# Reading a Nanobody Interface One Substitution at a Time

A tryptophan on a helix, close to an exposed strand edge: that is the landmark of this site on a HAD family phosphatase from bacteria. Around it lie a loop with an acidic residue and further helices offering both greasy and charged side chains. What does a nanobody need in order to sit here?

Target sequence: MSKSISTIIFDVGGVLIQLDGVYALSQLLDGVQTSDEIQRLWVSSPSVVAHETGKISAEEFSIGVVRDLKLKIPPKKFIADFVNWASRPFPGVLDLLDALPQELTIAALSNTSAAHWERIRSIGLAEKFDQVYLSHEIGHLKPNVEPFEIALLGLGTPAEEVIFLDDNADNIKTALSMGFKAHRVEGATNAREVLSEYGFV

Starting nanobody: DVQLVESGGGLVQPGGSLRLSCAASESLSSDKYIAWYRQGPGEQRELVAVIKNPENTNYADSVKGRFTISRDNAKNMVYLLMSNLRPEDTAVYYCNRNIAFPWGQGTQVTVSS

A model of the two together, with the target as the first chain:
Amino acid sequence: MSKSISTIIFDVGGVLIQLDGVYALSQLLDGVQTSDEIQRLWVSSPSVVAHETGKISAEEFSIGVVRDLKLKIPPKKFIADFVNWASRPFPGVLDLLDALPQELTIAALSNTSAAHWERIRSIGLAEKFDQVYLSHEIGHLKPNVEPFEIALLGLGTPAEEVIFLDDNADNIKTALSMGFKAHRVEGATNAREVLSEYGFV
Amino acid sequence: DVQLVESGGGLVQPGGSLRLSCAASESLSSDKYIAWYRQGPGEQRELVAVIKNPENTNYADSVKGRFTISRDNAKNMVYLLMSNLRPEDTAVYYCNRNIAFPWGQGTQVTVSS
């Protein structure tokens, strides 16, 4: 059918927003862990999965994750710190989003929580998107197919007309299998390079 | 800023019809997405129907052919016409421009024999 692009879907964390979570967790865990090991521990927690899919409160989450990961801090301290893990946009992100052609639909597809999304909204990033699809609102996480299916339904577009940018290899693999024009990127500079090859910036 | 208020819910028998209304506190751009969602007891909220403009609407498979989303720009209204209602359509229905915006109170639809 058509090969023209109608839509760009951005991951938020690791593409548009710098994340401090790996560093913060490294300070709380016993022993030496690599970044990959810390990320795997995070997603292994049933409390993390439940929170990011909107099934438990922030209070329940803080108790659960401290237990699941055997963290050596009180849950109240953990949740107070957690809110600040979504730190700031990568340099040039707002300029990049503003430079995109007006006829494109710009959307976000993010594994996140209500607390982190409020931080993102407060810095003006959320206003750059025509549509957002958030795991804690839709009840499903990437790299499962459901978040992608929900986004395509809400956008009213076939996958082949969508560029998908994400820093997670598993998310890219799922998106490619569904027909998206998916590219692994980190930060605004890398995203700009990819979008420039399409002629959009 | 923009407030969306849902109305039109009620108790209805299977096979019946209802029209839900979504009233906006400000003028809506014809280029903005507006969608209806629903949440059944103990379930996550799910997308039901979306409208960008009269030529661009989309529906969840579970309601396709039974529900129609429309908008009236002169009244700042979006509607969901629900026909041939089934017990599984029982839910609180919400409209929203974008899920980044706060949810309203919703309107309850109950389909029971």

Both chains are numbered sequentially from their first residue. The structures and the effects on binding described below all come from computer prediction; none has been measured in a laboratory.

The landmark is target Trp117, which binder Ala100 touches in the starting model. Nearby, binder Tyr33 and Asn98 meet the target's strand around Gln131, binder Arg45 pairs with target Glu137, and binder Leu47, Val50 and Asn58 cover the target's Leu153–Gly154 stretch. Each mutant below is compared with the running best, which changes only when a mutant is predicted to improve on it.

## Ser29→Ala

Ser29 lies in CDR1 and has no steady contact with the target. If alanine removes its hydroxyl, does binding notice?

The substitution is predicted to be tolerated, with little change either way, and the running best stays as it is. Ala29 has no steady contact either, which probably explains the indifference.

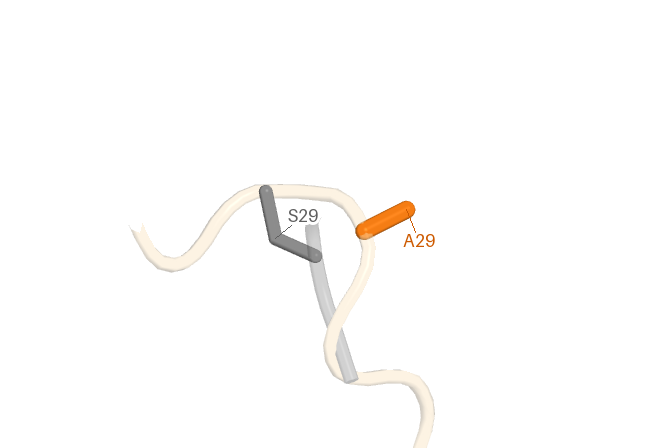
Close-up of Ser29→Ala, with the old side chain gray and the new one orange; target residues are blue in these views, but none is close enough to be drawn here. The close-ups each come from a single predicted structure, whose polar contacts are dashed; the discussion ignores those that don't recur across predictions.

## Asn58→Phe

In CDR2, the Asn58 side chain hydrogen-bonds to the backbone of target Leu153. Can a large aromatic ring take over?

This mutant is predicted to be damaging, so Asn58 remains. The model finds no trustworthy placement for Phe58. A likely reason is that phenylalanine's side chain cannot form the hydrogen bond that asparagine's does.

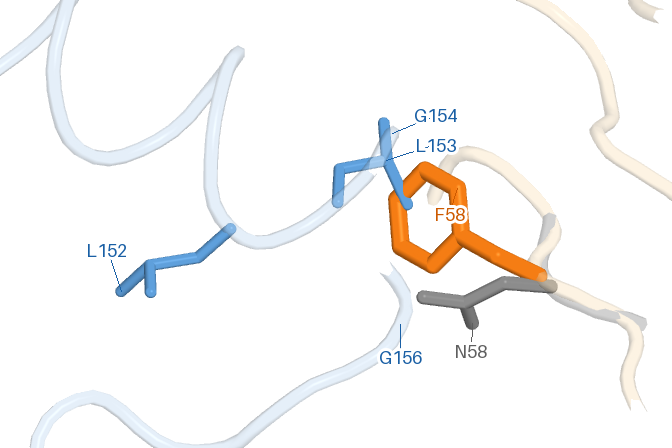
Close-up of Asn58→Phe, laid onto the earlier design's pose, with target Leu152, Leu153, Gly154 and Gly156.

## Asp31→Ile with Arg97→Lys

Two substitutions arrive together. Asp31, in CDR1, has no steady target contact. Arg97, in CDR3, hydrogen-bonds through its backbone to target Gln131. What happens when the first loses its charge and the second keeps its own?

Together they are predicted to be advantageous, and the pair becomes the running best. Ile31 still touches nothing steadily, and Lys97 keeps the same backbone bond. The contacts therefore do not explain the gain, and nothing here shows which substitution supplies it.

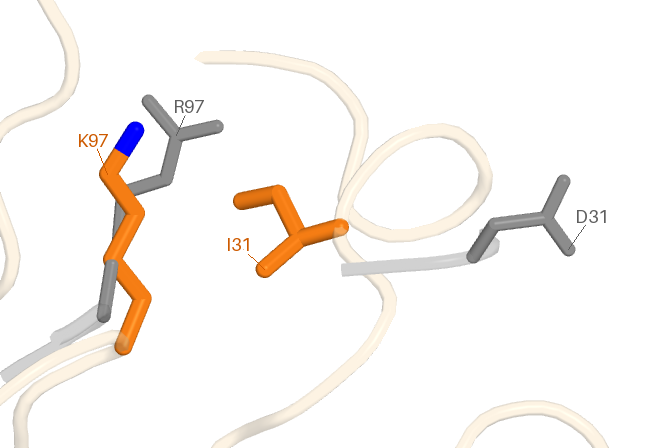
Close-up of Arg97→Lys and Asp31→Ile, with no target residue close enough to be drawn.

## Leu28→Ile

Leu28, also in CDR1, makes no steady target contact. Isoleucine is equally greasy but branches differently. Would you expect any effect?

One is predicted, and it is advantageous: Ile28 joins the running best. It makes no steady contact with the target, so the reason stays open; an indirect effect through the loop is possible but not shown.

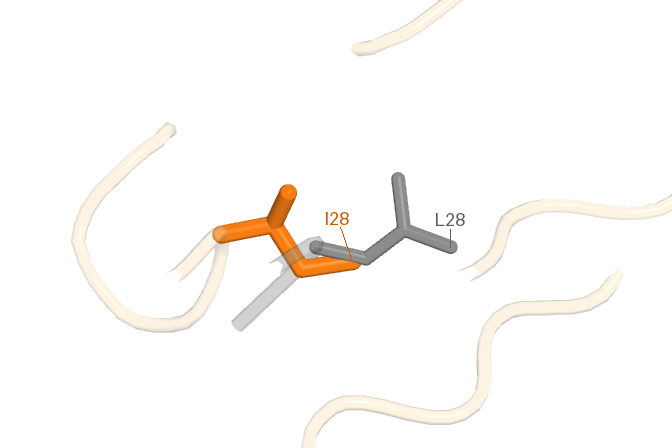
Close-up of Leu28→Ile, with no target residue close enough to be drawn.

## Tyr33→Val

CDR1's Tyr33 packs against target Thr105, Asp130, Gln131 and Leu155, and its side chain hydrogen-bonds to the backbone of Leu155. Is valine, smaller but still greasy, enough?

The prediction is damaging, and Tyr33 stays. Val33 packs only against Gln131. Elsewhere, binder Lys32 gains a hydrogen bond to the backbone of target Gln102, and Asn98 gains packing on Val132, yet neither makes up the difference. Valine is probably too small to cover what tyrosine covered.

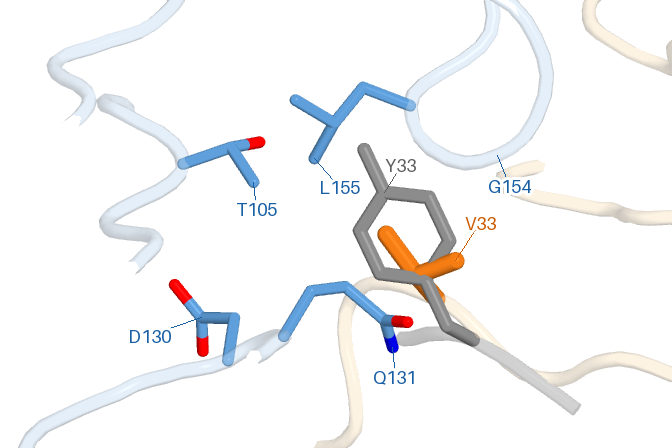
Close-up of Tyr33→Val, with target Thr105, Asp130, Gln131, Gly154 and Leu155.

## Tyr59→Trp with Asn98→Val

Tyr59, in CDR2, only grazes target Leu153. Asn98, in CDR3, hydrogen-bonds through its side chain to the backbone of target Phe129. What if the first grows and the second turns greasy?

The double mutant is predicted to be severely damaging, and the running best is unchanged. Neither new residue gets a reliable placement. Losing asparagine's polar group may matter, but this pair alone cannot divide the blame.

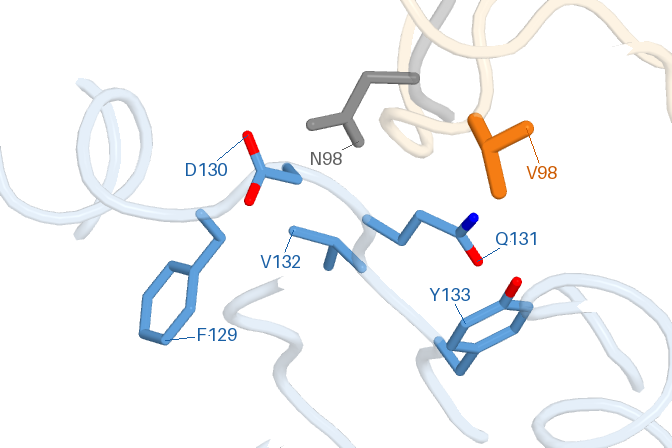
Close-up of Asn98→Val, with target Phe129, Asp130, Gln131, Val132 and Tyr133.

## Tyr33→Ser with Ala100→Tyr

Here the bulk moves: Tyr33, with its broad packing and its bond to Leu155, becomes small, while CDR3's Ala100, which packs on target Trp117 and Val132, becomes large. Does the exchange balance?

It is predicted to be heavily damaging, so both original residues are kept. Ser33 retains only a hydrogen bond to Gln131, and Tyr100 packs on Val132 but no longer on Trp117. Lost packing at both positions is a plausible cause, though their shares cannot be separated.

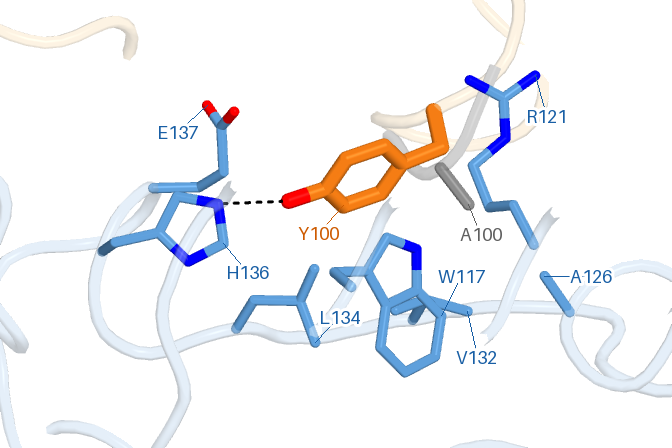
Close-up of Ala100→Tyr, with target Trp117, Arg121, Ala126, Val132, Leu134, His136 and Glu137.

## Asn98→Ala

Now Asn98 changes alone, its side chain bonded as before to the backbone of Phe129. How much rests on this one residue?

A great deal, it seems: the substitution is predicted to be strongly damaging, and Asn98 is retained. Ala98 has no dependable placement. Since alanine cannot hydrogen-bond through its side chain, the lost polar contact is the likeliest reason.

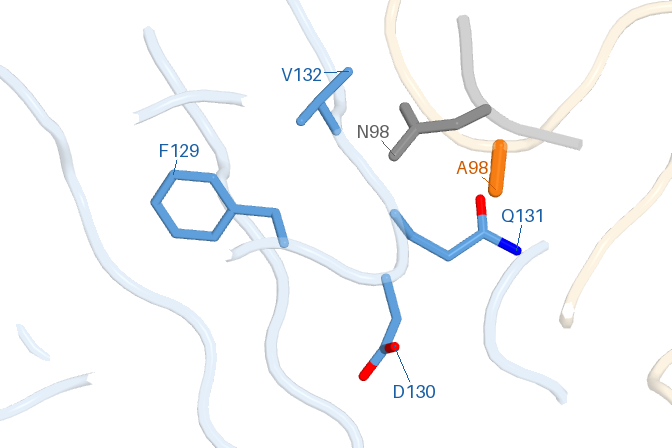
Close-up of Asn98→Ala, with target Phe129, Asp130, Gln131 and Val132.

## Tyr33→Glu

Back to Tyr33, still packed on Thr105, Asp130, Gln131 and Leu155 and bonded to the latter's backbone. Can a negatively charged side chain live there?

This mutant is predicted to be severely damaging, and the running best holds. No confident position emerges for Glu33. Its charge probably sits badly beside the target's own acidic Asp130.

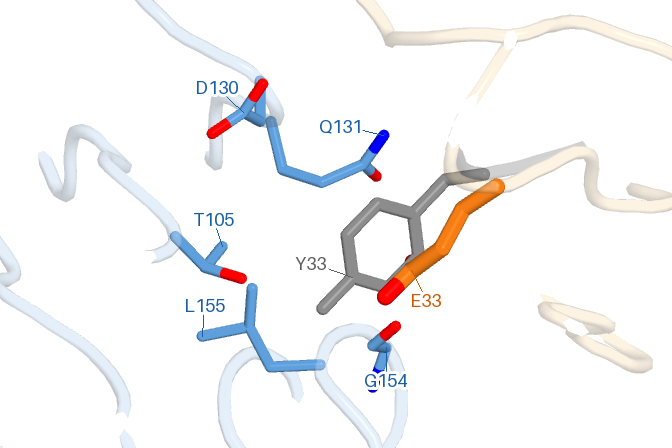
Close-up of Tyr33→Glu, laid onto the earlier design's pose, with target Thr105, Asp130, Gln131, Gly154 and Leu155.

## Lys32→His

Next door in CDR1, Lys32 packs on target Asp130 and forms a salt bridge with it. Would histidine do the same job?

The substitution is predicted to be tolerated, neither gaining nor losing much, so Lys32 stays. His32 packs on Asp130 and hydrogen-bonds to it, although the overall pose shifts. Keeping a polar partner for the aspartate may be what preserves binding.

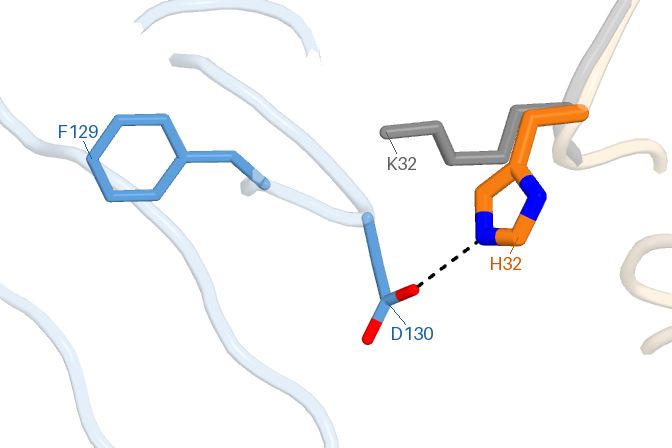
Close-up of Lys32→His, with the old binder laid onto the new pose and target Phe129 and Asp130 shown.

## Tyr33→Pro

Proline is compact and rigid, with no aromatic ring. Could it replace Tyr33 and its contacts with Thr105, Asp130, Gln131 and Leu155?

The predicted effect is gravely damaging, and Tyr33 remains. Pro33 has no reliable placement. The missing aromatic surface is one probable reason.

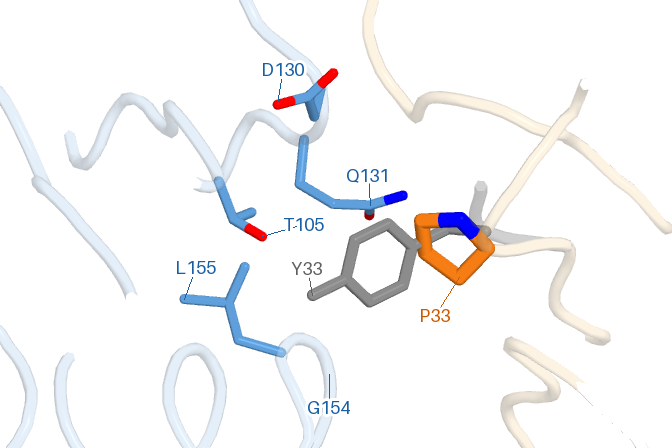
Close-up of Tyr33→Pro, with target Thr105, Asp130, Gln131, Gly154 and Leu155.

## Tyr33→Phe

Phenylalanine is tyrosine without the hydroxyl. The ring could still pack on the same four target residues, but the side-chain bond to the backbone of Leu155 must go. Which counts for more?

Removing the hydroxyl is predicted to be advantageous, and Phe33 enters the running best. It packs on Thr105, Asp130, Gln131 and Leu155 just as tyrosine did. The ring appears to matter more than the hydrogen bond, perhaps because a less polar side chain suits this spot.

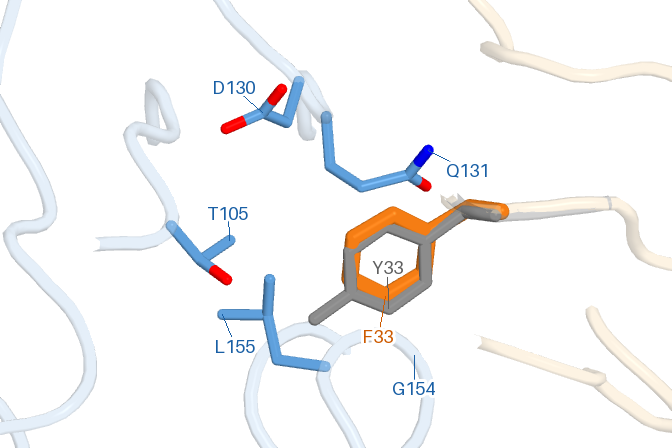
Close-up of Tyr33→Phe, with target Thr105, Asp130, Gln131, Gly154 and Leu155.

## Phe33→Thr

With Phe33 packed on those four residues, what does small, polar threonine change?

It is predicted to be very damaging, so Phe33 stays. Thr33 packs only on Gln131, and binder Asn58 loses its packing on Gly156. Reduced size and greasy surface are the likely cause.

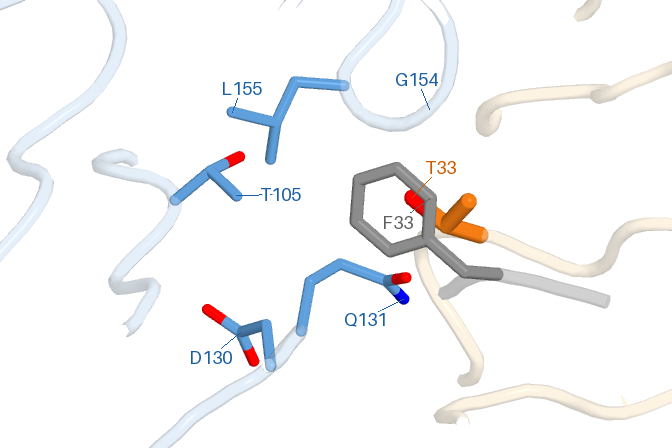
Close-up of Phe33→Thr, with target Thr105, Asp130, Gln131, Gly154 and Leu155.

## Asn58→Phe with Ile99→Pro

Asn58 now bonds to the backbone of Leu153 and packs on Leu153 and Gly156. In CDR3, Ile99 packs on target Val132, Tyr133, Leu134 and Glu137. Can both be replaced at once?

The pair is predicted to be severely damaging, and neither substitution is carried forward. Phe58 packs only on Gly156, Pro99 only on Gln131. Asn58→Phe was already unfavorable alone in an earlier background; the loss of Ile99's packing may add to it, but proline's share is not isolated.

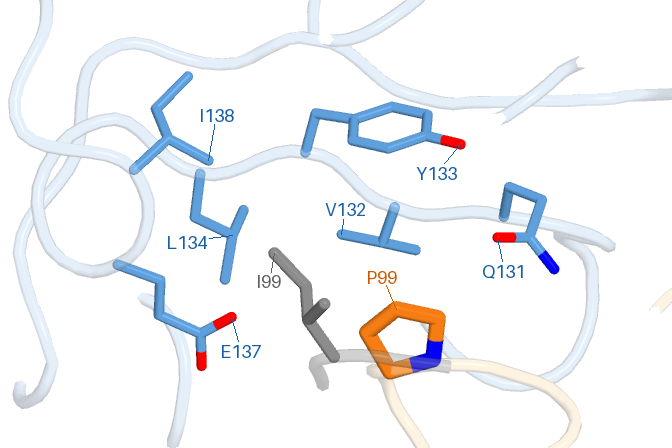
Close-up of Ile99→Pro, with target Gln131, Val132, Tyr133, Leu134, Glu137 and Ile138.

## Phe33→His

Histidine is aromatic too, but polar. Is any ring good enough in place of Phe33 and its four contacts?

Apparently not: the prediction is strongly damaging, and the running best stands. His33 still packs on Thr105, Gln131 and Leu155, losing only Asp130. With so much contact kept, histidine's polarity is the likelier problem.

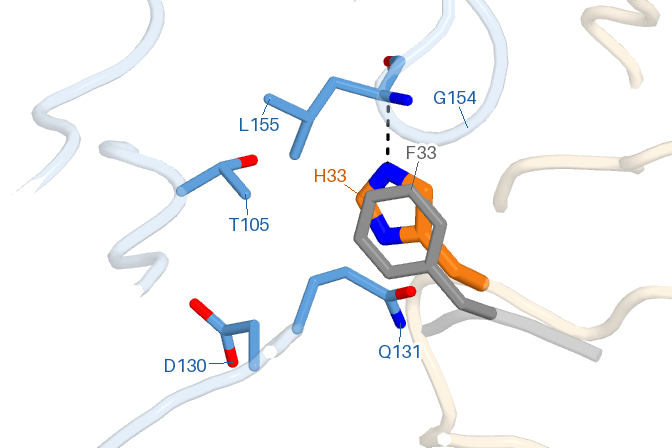
Close-up of Phe33→His, with target Thr105, Asp130, Gln131, Gly154 and Leu155.

## Phe33→Met

Methionine reverses the test: greasy and fairly large, but without a ring. Does it hold Phe33's ground?

This mutant, too, is predicted to be highly damaging, leaving Phe33 in place. Met33 packs only on Gln131 and Leu155. Farther off, binder Gln44 loses its bond to the backbone of Thr53, Arg45 its salt bridge with Glu137, and Val50 its packing on Gly154. Greasiness without aromaticity seems insufficient.

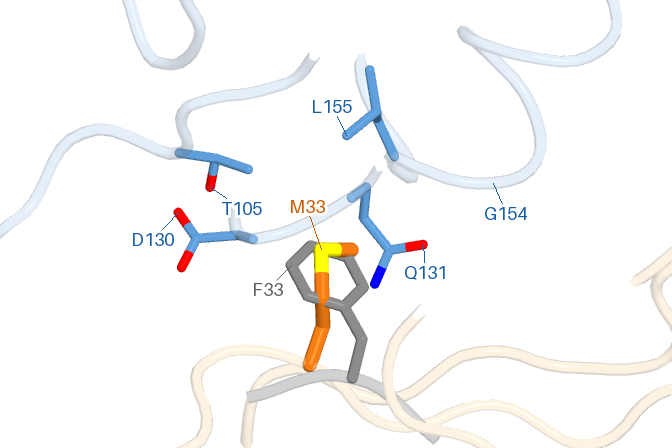
Close-up of Phe33→Met, with target Thr105, Asp130, Gln131, Gly154 and Leu155.

## Phe33→Lys

Target Asp130 is among Phe33's contacts. Might a positive charge exploit it?

The substitution is predicted to be profoundly damaging, and Phe33 is kept. Lys33 finds no trustworthy placement. Nearby opposite charge probably cannot replace a greasy ring.

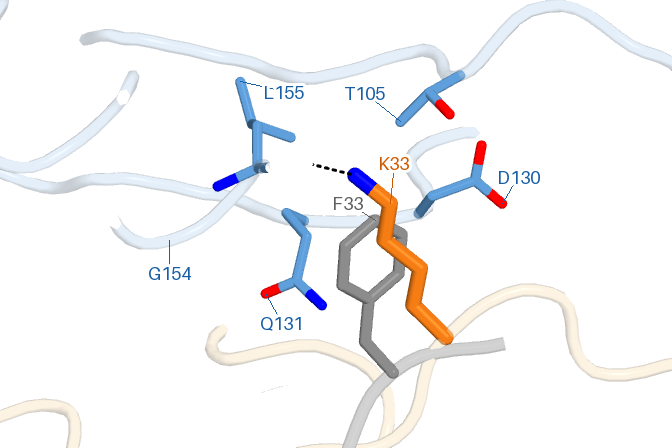
Close-up of Phe33→Lys, with target Thr105, Asp130, Gln131, Gly154 and Leu155.

## Ile99→Glu

Ile99 packs on Val132, Tyr133, Leu134 and Glu137. What becomes of binding when it turns acidic?

Surprisingly little: the change is predicted to be tolerated, and the running best keeps Ile99. Glu99 makes only faint contact with Val132, Tyr133, Glu137, Ile138 and Ile150. These weaker contacts do not explain why binding holds up.

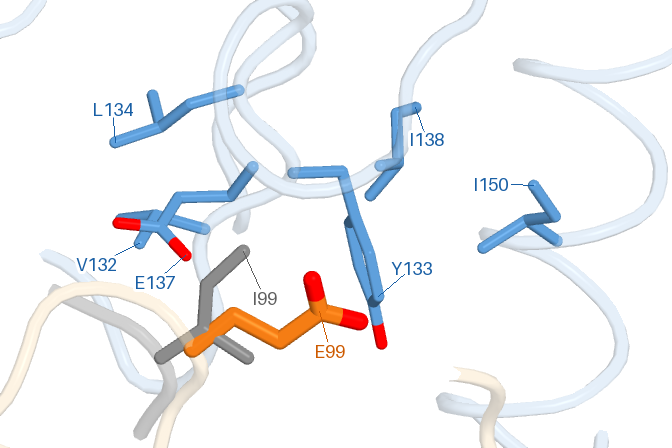
Close-up of Ile99→Glu, with target Val132, Tyr133, Leu134, Glu137, Ile138 and Ile150.

## The overall best

The overall best carries Ile28, Ile31, Phe33 and Lys97. Its predicted advantage over the starting design is large, though confidence in the modelled interface is only moderate.

Final nanobody: DVQLVESGGGLVQPGGSLRLSCAASESISSIKFIAWYRQGPGEQRELVAVIKNPENTNYADSVKGRFTISRDNAKNMVYLLMSNLRPEDTAVYYCNKNIAFPWGQGTQVTVSS

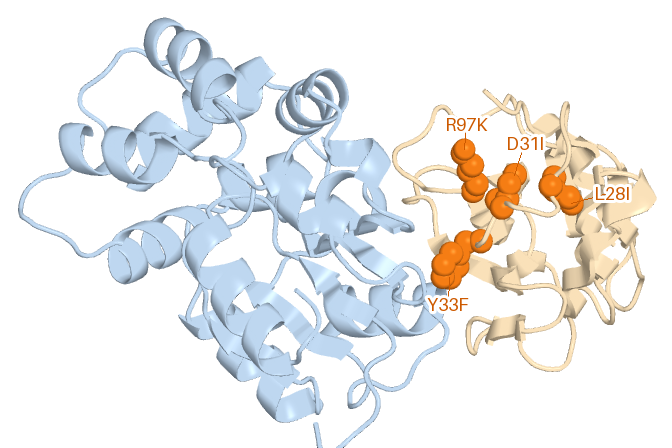
The whole final complex, with the target pale blue, the binder pale orange and the side chains that differ from the start shown as orange spheres.

## What this target wants from a binder

The predictions favor a flat, greasy aromatic side chain at binder position 33, facing target Thr105, Asp130, Gln131 and Leu155. Phenylalanine does best and tyrosine comes next. Small, charged, polar or non-aromatic replacements are all best avoided, although serine was seen only alongside another change.

They also favor asparagine at 98, where alanine alone is costly, and at 58, where phenylalanine is unfavorable. Both use side-chain hydrogen bonds to the target's backbone. At 32, a side chain that can engage Asp130 is favored; lysine and histidine serve about equally.

Position 99 is more forgiving: isoleucine packs well, yet glutamate is tolerated, and proline's effect remains unresolved. Small Ala100 fits against Trp117, but tyrosine there was never tested alone. Gln44, Arg45, Leu47 and Val50 add modelled contacts that no substitution probed directly. Finally, the gains involving positions 28, 31 and 97 are a reminder that contacts alone do not account for every predicted improvement.